# Substitutions in a nanobody directed at the RelE toxin

The target was the mRNA-degrading endonuclease RelE from Bacteroidota.

Target sequence: MSFEIFTIPPFDKQLKALSKMYSSIKRDYDELLTELETDPLIGVAIGNQCRKLRMKISSKNKGKSGGGRVIAYVAISKNSVYLLAIYDKSEKETVSEKEISALLKFIED

Starting nanobody, numbered sequentially along the chain: QVQLQESGGGLVQPGGSLRLSCAASGRISDSYNGSWFRQAPGKEREFVAVARGFLGSTFYADSVQGRFTVSRDDAKNTVYLQMNSLKPEDTAVYYCAIRYYVPGLGIDTYWGQGTQVTVSS

The two are predicted to dock like this:
């Protein structure tokens, strides 16, 4: 089963910012998308059909912990994945339920 | 609304190449997926390739991997499909699709009218 991957404007802004900060972002993101094409249920379920995924940041300094995190909404019935947020774990611990709810408003029912 | 016009189809010998273009008129989001689909006579429409949104990767059906290249030129609002090493089984009507999120409406899809590609041995 093939899933189509979409992004929303807040995600695009965050991805652009990361790509300016880390030279490897385009390659690391491409690898994540390839993984998602084969398995849209990777990562950890966090409610509201959302999952938290890990993305490596290959060019990141060894002295900094963690890589990137991606919040995805998986619409199984529509064979679609919506990427809602992406962030550097060293700069942000997690995404609150309130933040997720705000992001989900970009995805109309 | 977005209007799509495909071009570049035609008749080609096996092993040949064609470049399809899909020009969009009207306003489109920067985060659209530009996709190509094809439909051979008597068969269901099938996915060929997609150039995903901003900084996104490309993805291809197994049957065309390594032979086809999808790309975008956002300055021209155009999606391309470079088809190399064409085979008779690539014969189909090729459709361009632009798909993107519209606040309040969800994923909107715009289809072109299609362009015929014929690979004749």
């Amino acid at each position: 089963m093939s899933f189509e991957i979409f992004t929303i404007p807040p995600f695009d802004k965050q991805l652009k910012a990361l790509s300016k900060m880390y030279s490897s972002i385009k390659r690391d993101y491409d690898e994540l998308l390839t993984e998602l094409e084969t398995d849209p249920l990777i990562g950890v379920a966090i409610g509201n059909q959302c999952r938290k995924l890990r993305m490596k940041i290959s060019s990141k300094n060894k002295g900094k912990s963690g890589g990137g995190r991606v919040i995805a909404y998986v619409a199984i019935s529509k064979n679609s994945v919506y990427l809602l947020a992406i962030y550097d774990k060293s700069e942000k611990e997690t995404v609150s339920e309130k933040e997720i709810s705000a992001l989900l408003k970009f995805i109309e029912d | 609304q977005v209007q799509l016009q495909e071009s570049g189809g035609g008749l080609v010998q096996p092993g040949g190449s064609l470049r399809l273009s899909c020009a969009a008129s009207g306003r489109i989001s920067d985060s659209y997926n530009g996709s190509w689909f094809r439909q051979a006579p008597g068969k269901e429409r099938e996915f060929v390739a997609v150039a995903r949104g901003f900084l996104g990767s490309t993805f291809y059906a197994d049957s065309v991997q390594g032979r086809f290249t999808v790309s975008r030129d956002d300055a021209k609002n155009t999606v391309y499909l470079q088809m190399n090493s064409l085979k008779p089984e690539d014969t189909a009507v090729y459709y361009c699709a632009i798909r993107y999120y519209v606040p309040g409406l969800g994923i909107d899809t715009y289809w072109g009218q299609g362009t015929q590609v014929t690979v004749s041995s």

All structures and binding outcomes here were computed, not measured.

## Round 1: p.Arg99Lys and p.Ile107Asp

With p.Arg99Lys and p.Ile107Asp, the binder was predicted to bind worse. In CDR3, Arg99 had paired with target Glu4 and touched Phe6, while Ile107 lay against target Phe6 and Tyr82. The variant had no reliable pose. A carboxylate plausibly suited that aromatic patch poorly, though neither substitution was isolated.

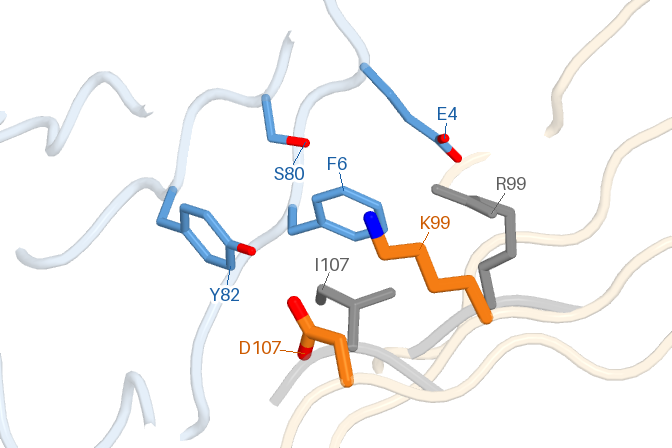
Substitutions p.Arg99Lys and p.Ile107Asp overlaid on the earlier pose, with old side chains gray, new ones orange, and target Glu4, Phe6 and Tyr82 blue. Throughout, dashed lines are the polar contacts of just the one model drawn; the text goes by what most predictions agree on, which may be fewer bonds.

## Round 2: p.Phe54Met and p.Tyr101Arg

Against the current lead, p.Phe54Met with p.Tyr101Arg gave about equivalent predicted binding and was not kept. In CDR2, Met54 retained contact with target Asp12 but lost Lys16. Arg101 gave up the tyrosine's contacts with target Ile8 and Phe106 while forming a salt bridge to Asp109. Gains and losses apparently balanced.

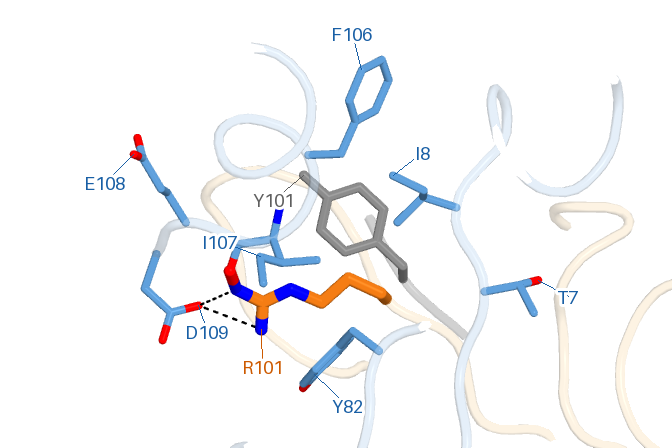
Substitution p.Tyr101Arg near target Tyr82, Phe106, Ile107 and Asp109.

## Round 3: p.Arg99Phe and p.Leu105Thr

The CDR3 substitutions p.Arg99Phe and p.Leu105Thr weakened predicted binding. No dependable pose emerged. Leu105 had only grazed target Glu108, so the likelier cause was phenylalanine's inability to replace the salt bridge to target Glu4.

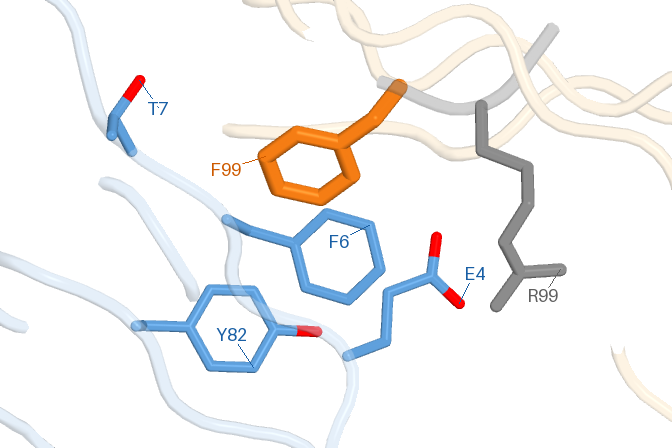
Substitution p.Arg99Phe near target Glu4 and Phe6.

## Round 4: p.Phe54Asp

Introducing p.Phe54Asp gave looser predicted binding. The ring had rested on Asp12 and Lys16 in a target helix. Although the new pose was uncertain, aspartate presumably sacrificed nonpolar surface and brought like charge near target Asp12.

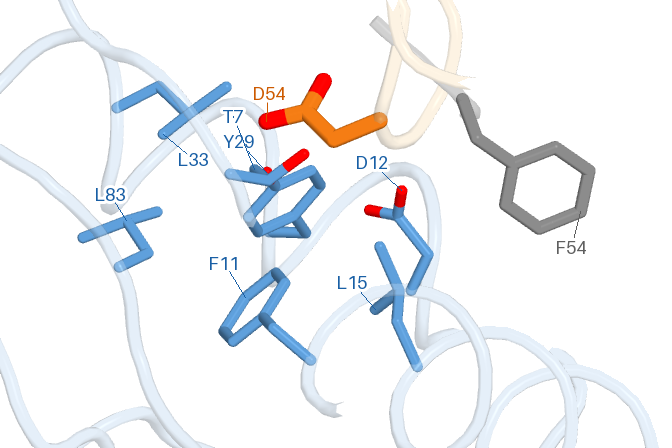
Substitution p.Phe54Asp overlaid on the earlier pose, near target Asp12 and Leu15.

## Round 5: p.Ser31Leu and p.Tyr101Trp

If p.Ser31Leu and p.Tyr101Trp were made, binding was expected to worsen. Leucine could not reproduce the hydrogen bond from Ser31 in CDR1 to target Asp12, and tryptophan added bulk where Tyr101 had met target Ile8, Phe106 and Ile107. Either might have mattered, and the variant could not be placed with confidence.

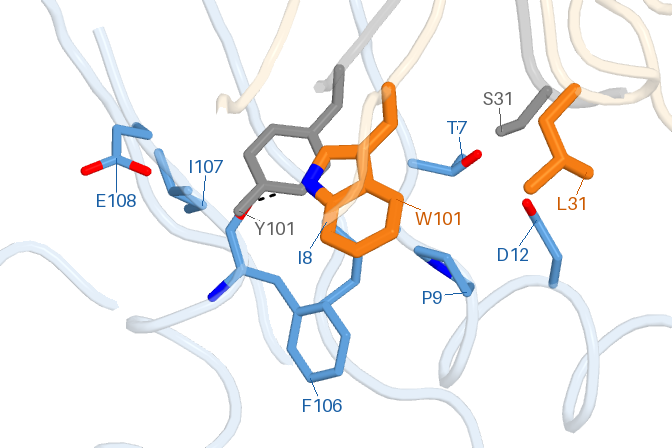
Substitutions p.Ser31Leu and p.Tyr101Trp near target Ile8, Asp12 and Phe106.

## Round 6: p.Ser57Ile

Compared with the current lead, p.Ser57Ile was far stronger in predicted binding and was carried forward. Ser57 in CDR2 had hydrogen-bonded to target Asp30. Isoleucine instead nestled against Lys26, Tyr29, Asp30 and Leu33 along a target helix, and this broader burial probably outweighed the lost bond. The binder's own Asp30 also gained a salt bridge to target Lys16, and its Leu55 backbone bonded to target Lys26.

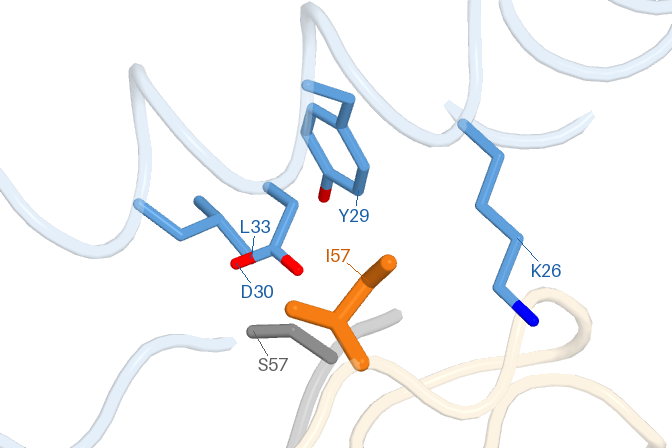
Substitution p.Ser57Ile beside target Lys26, Tyr29, Asp30 and Leu33.

## Round 7: p.Phe54Val and p.Tyr101Trp

Together, p.Phe54Val and p.Tyr101Trp greatly weakened predicted binding. In the current lead, Phe54 lay on target Leu15 and Lys16; the shorter valine touched Asp12 and Lys16 instead. Trp101 preserved the tyrosine's contacts with target Pro9 and Phe106, but the Leu55 backbone bond disappeared. Poorer CDR2 packing was a possible explanation.

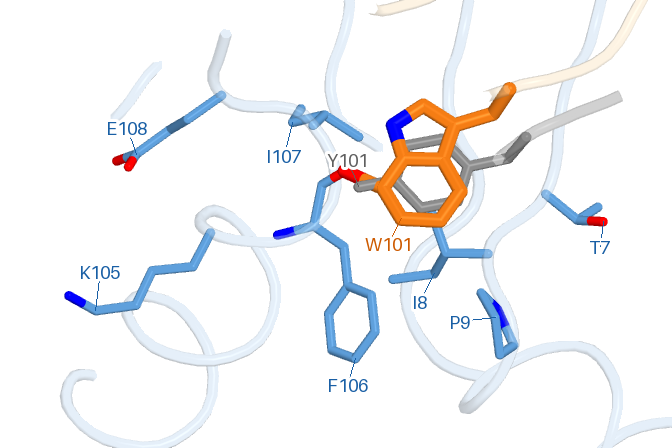
Substitution p.Tyr101Trp near target Pro9 and Phe106.

## Round 8: p.Phe54Leu and p.Leu55Ile

Introducing p.Phe54Leu and p.Leu55Ile gave much looser predicted binding. The original pair had covered target Leu15, Lys16 and Tyr29, whereas the variant found no trustworthy pose. Both replacements were hydrophobic, suggesting that shape also mattered at this CDR2 tip.

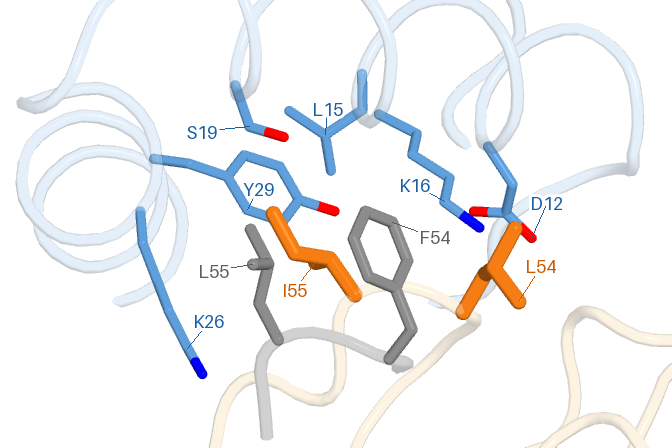
Substitutions p.Phe54Leu and p.Leu55Ile near target Leu15, Lys16 and Tyr29.

## Round 9: p.Ser31Asn

With p.Ser31Asn, the binder was predicted to bind worse. Asparagine kept the hydrogen bond to target Asp12, pressed against that residue and added a bond to Thr7. These contacts did not explain the decline.

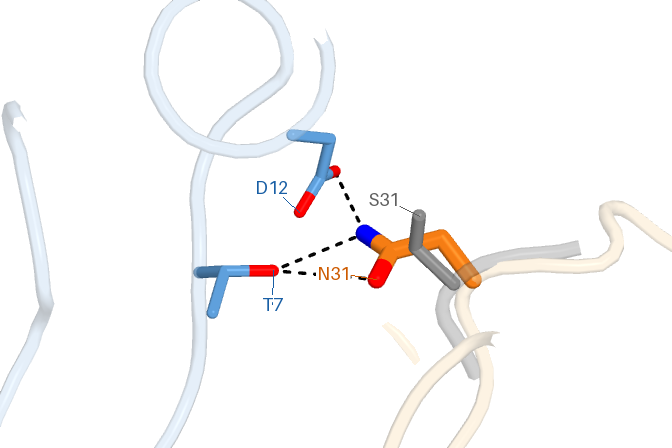
Substitution p.Ser31Asn beside target Thr7 and Asp12.

## Round 10: p.Ile107Val

Relative to the current lead, p.Ile107Val was about equivalent in predicted binding and was set aside. One carbon smaller, valine retained target Phe6 but lost Tyr82. Binder Tyr101 took up that contact and Pro103 met target Pro9 and Phe106, perhaps compensating.

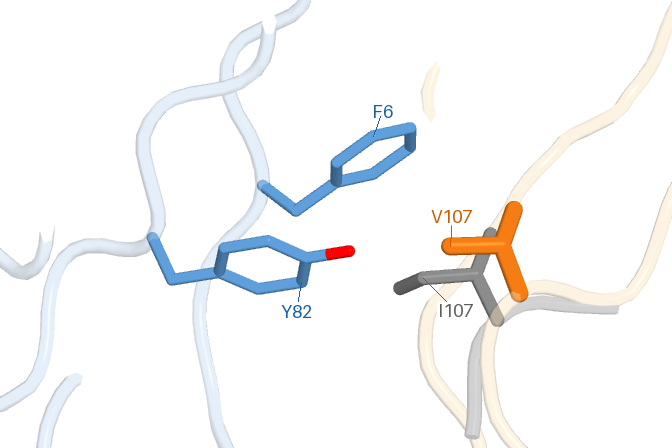
Substitution p.Ile107Val beside target Phe6 and Tyr82.

## Round 11: p.Ser31Pro and p.Tyr101Gly

Spanning CDR1 and CDR3, p.Ser31Pro and p.Tyr101Gly weakened predicted binding. The binder adopted a different pose, with Pro31 against target Lys26 and Asp30 and Gly101 making no lasting contact. Removing both a hydroxyl and an aromatic ring may have undermined the original orientation.

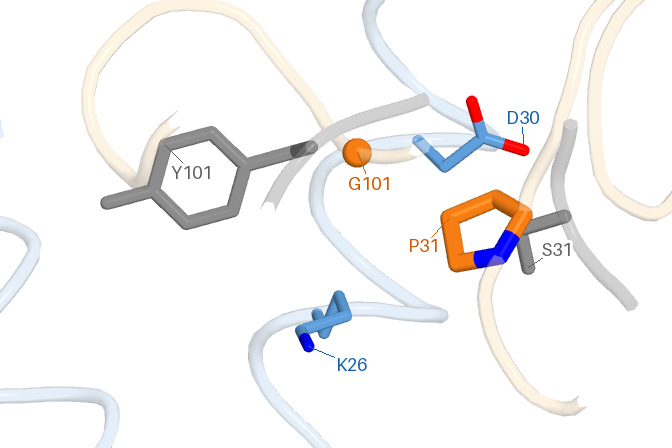
Substitutions p.Ser31Pro and p.Tyr101Gly, with the old binder overlaid on the new pose, and target Lys26 and Asp30.

## Round 12: p.Phe54Ile

Introducing p.Phe54Ile left predicted binding roughly steady, and the current lead stood. Isoleucine kept target Leu15 and Lys16 and added Asp12, suggesting that an aromatic ring was dispensable. Binder Tyr101 gained a bond to the target Ile107 backbone, but both polar contacts acquired in round 6 were lost.

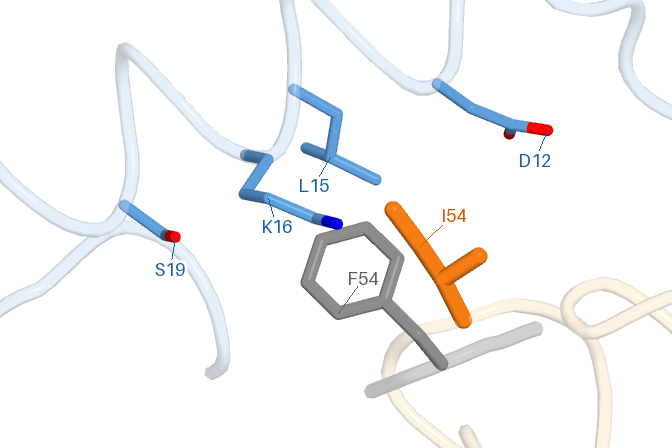
Substitution p.Phe54Ile against target Asp12, Leu15 and Lys16.

## Round 13: p.Arg52Asp and p.Ile107Tyr

If p.Arg52Asp and p.Ile107Tyr were made, binding was expected to be far worse. No credible pose resulted. Aspartate replaced a CDR2 salt bridge to target Glu37 with potential repulsion, while tyrosine may have crowded target Phe6 and Tyr82. Their effects could not be separated.

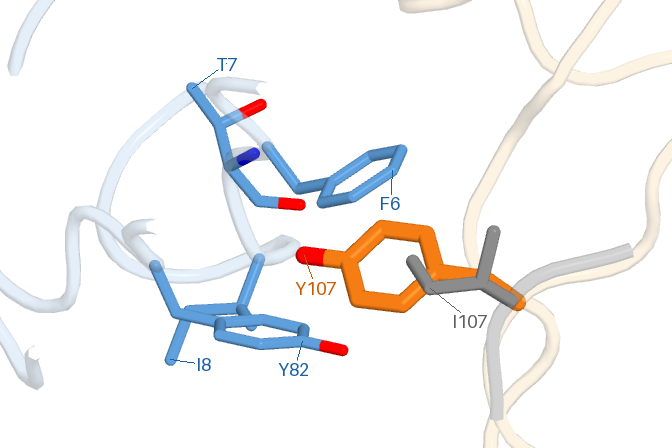
Substitution p.Ile107Tyr overlaid on the earlier pose, near target Phe6 and Tyr82.

## Round 14: p.Arg52Asn

Against the current lead, p.Arg52Asn showed about equivalent predicted binding and was not retained. Asparagine exchanged the salt bridge to target Glu37 for a hydrogen bond to the Ile5 backbone, while binder Phe59 gained target Leu33 and Thr34. Positive charge therefore seemed optional at position 52.

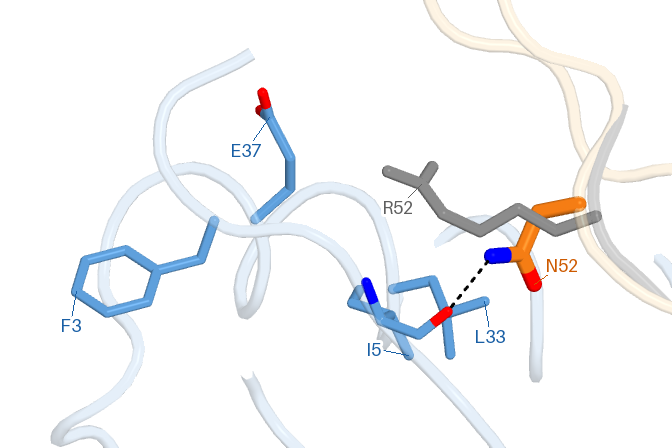
Substitution p.Arg52Asn near target Ile5 and Glu37.

## Round 15: p.Phe59Val and p.Arg99Phe

The CDR2 and CDR3 pair p.Phe59Val and p.Arg99Phe sharply weakened predicted binding. It removed both the ring lying on target Glu37 and the charge paired with Glu4, and the pose was unresolved. As in round 3, losing Arg99 was a plausible but unisolated cause.

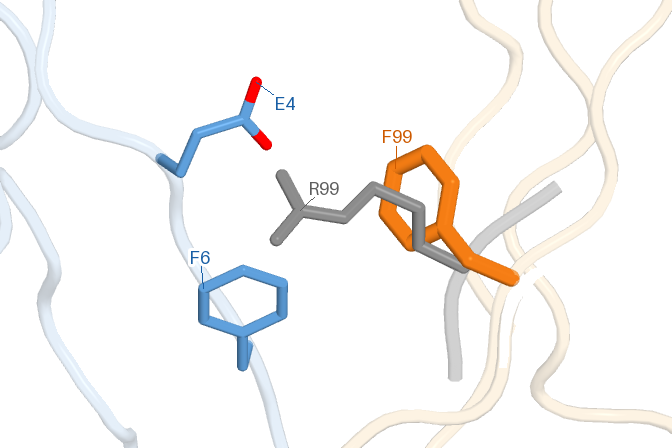
Substitution p.Arg99Phe beside target Glu4 and Phe6.

## Round 16: p.Leu55Lys

Introducing p.Leu55Lys gave looser predicted binding. Lysine kept the backbone bond to target Lys26 and lay against that residue, but abandoned Leu15 and Tyr29. It probably traded useful hydrophobic packing for proximity to another positive charge.

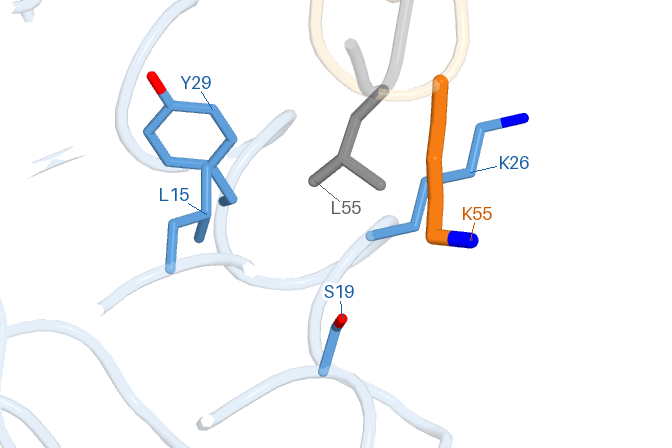
Substitution p.Leu55Lys near target Leu15, Lys26 and Tyr29.

## Round 17: p.Phe54Val and p.Phe59Thr

With p.Phe54Val and p.Phe59Thr, the binder was predicted to bind far worse. Val54 again missed target Leu15, Thr59 lost contact with target Glu37, and binder Asn33 and Arg52 both disengaged from target Ile5. Shrinking two side chains apparently loosened neighboring contacts too.

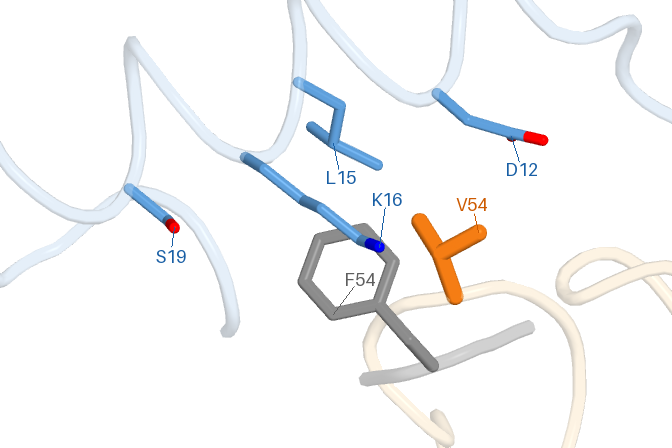
Substitution p.Phe54Val near target Asp12, Leu15 and Lys16.

## Round 18: p.Leu105Asn and p.Ile107Val

Compared with the current lead, p.Leu105Asn with p.Ile107Val was stronger in predicted binding, and both were carried forward. Val107 again touched only target Phe6, while binder Phe47 and Phe59 gained target Met1. Since p.Ile107Val alone had been neutral, Asn105 or the combination appeared responsible. Neither residue at position 105 held a steady target contact, leaving the mechanism unclear.

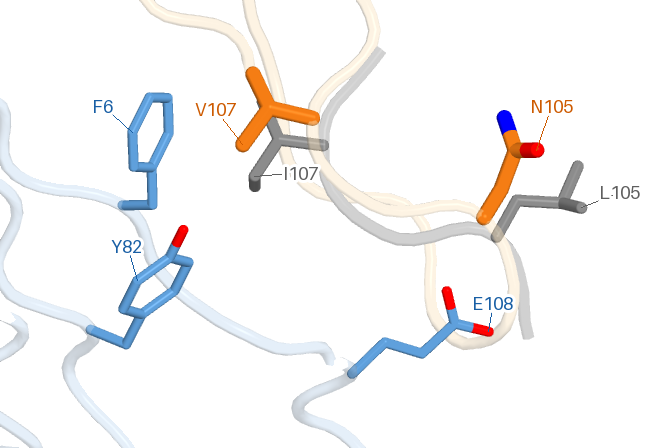
Substitutions p.Leu105Asn and p.Ile107Val near target Phe6, Tyr82 and Glu108.

## Round 19: p.Phe54Ile and p.Tyr101Val

In CDR2 and CDR3, p.Phe54Ile and p.Tyr101Val strengthened predicted binding, and both were kept. Ile54 spanned target Asp12, Leu15 and Lys16. Val101 surrendered the tyrosine's bond to the target Phe106 backbone and settled on Phe6 and Tyr82. Binder Gly104 now bonded to Phe106, backbone to backbone, and Val107 reached Tyr82. Because p.Phe54Ile had been neutral in an earlier lead, CDR3 repacking was a plausible source of the gain.

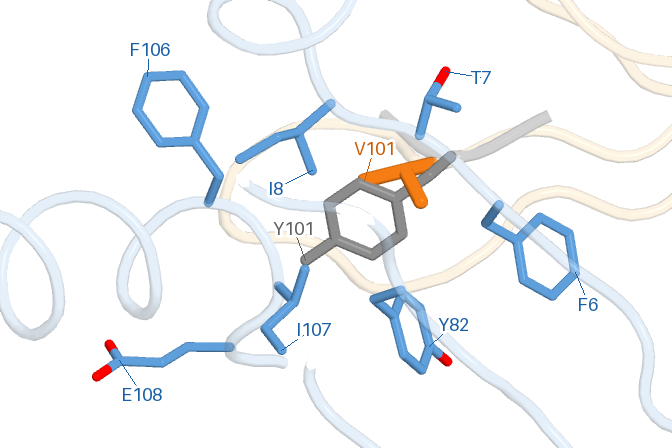
Substitution p.Tyr101Val near target Phe6, Tyr82 and Phe106.

## The final design

The best design overall carried p.Phe54Ile, p.Ser57Ile, p.Tyr101Val, p.Leu105Asn and p.Ile107Val. Its interface was confidently modelled, and its predicted binding was far stronger than at the start.

Final sequence: QVQLQESGGGLVQPGGSLRLSCAASGRISDSYNGSWFRQAPGKEREFVAVARGILGITFYADSVQGRFTVSRDDAKNTVYLQMNSLKPEDTAVYYCAIRYVVPGNGVDTYWGQGTQVTVSS

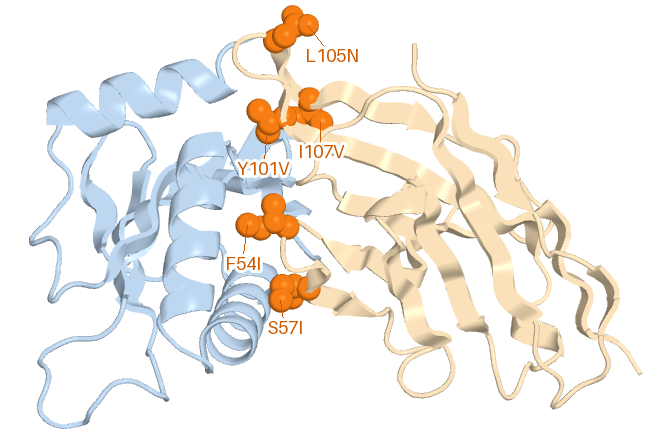
The final complex, with the target pale blue, the binder pale orange and the substituted side chains as orange spheres.

## What the target asked of a binder

The predictions favored hydrophobic CDR2 side chains against the target's helices. The clearest gain came from Ile57 on target Lys26, Tyr29, Asp30 and Leu33. Alongside it, they favored isoleucine or phenylalanine at position 54 and leucine at 55, covering target Leu15, with Phe59 against target Glu37.

In CDR3, the preferred arrangement placed compact valines at 101 and 107 on target Phe6 and Tyr82, while Gly104 and Asn105 made backbone hydrogen bonds to target Phe106 and Glu108. Polar anchors completed the interface: Ser31 to target Asp12, Asn33 to the target Ile5 backbone, and Arg99 to target Glu4. Position 52 accepted arginine or asparagine.

The predictions argued against aspartate at 54, lysine at 55 and asparagine at 31. With less certainty, because they came only in pairs, they also disfavored replacing Arg99, shrinking Phe59, valine at 54, tryptophan at 101, aspartate at 52, and aspartate or tyrosine at 107.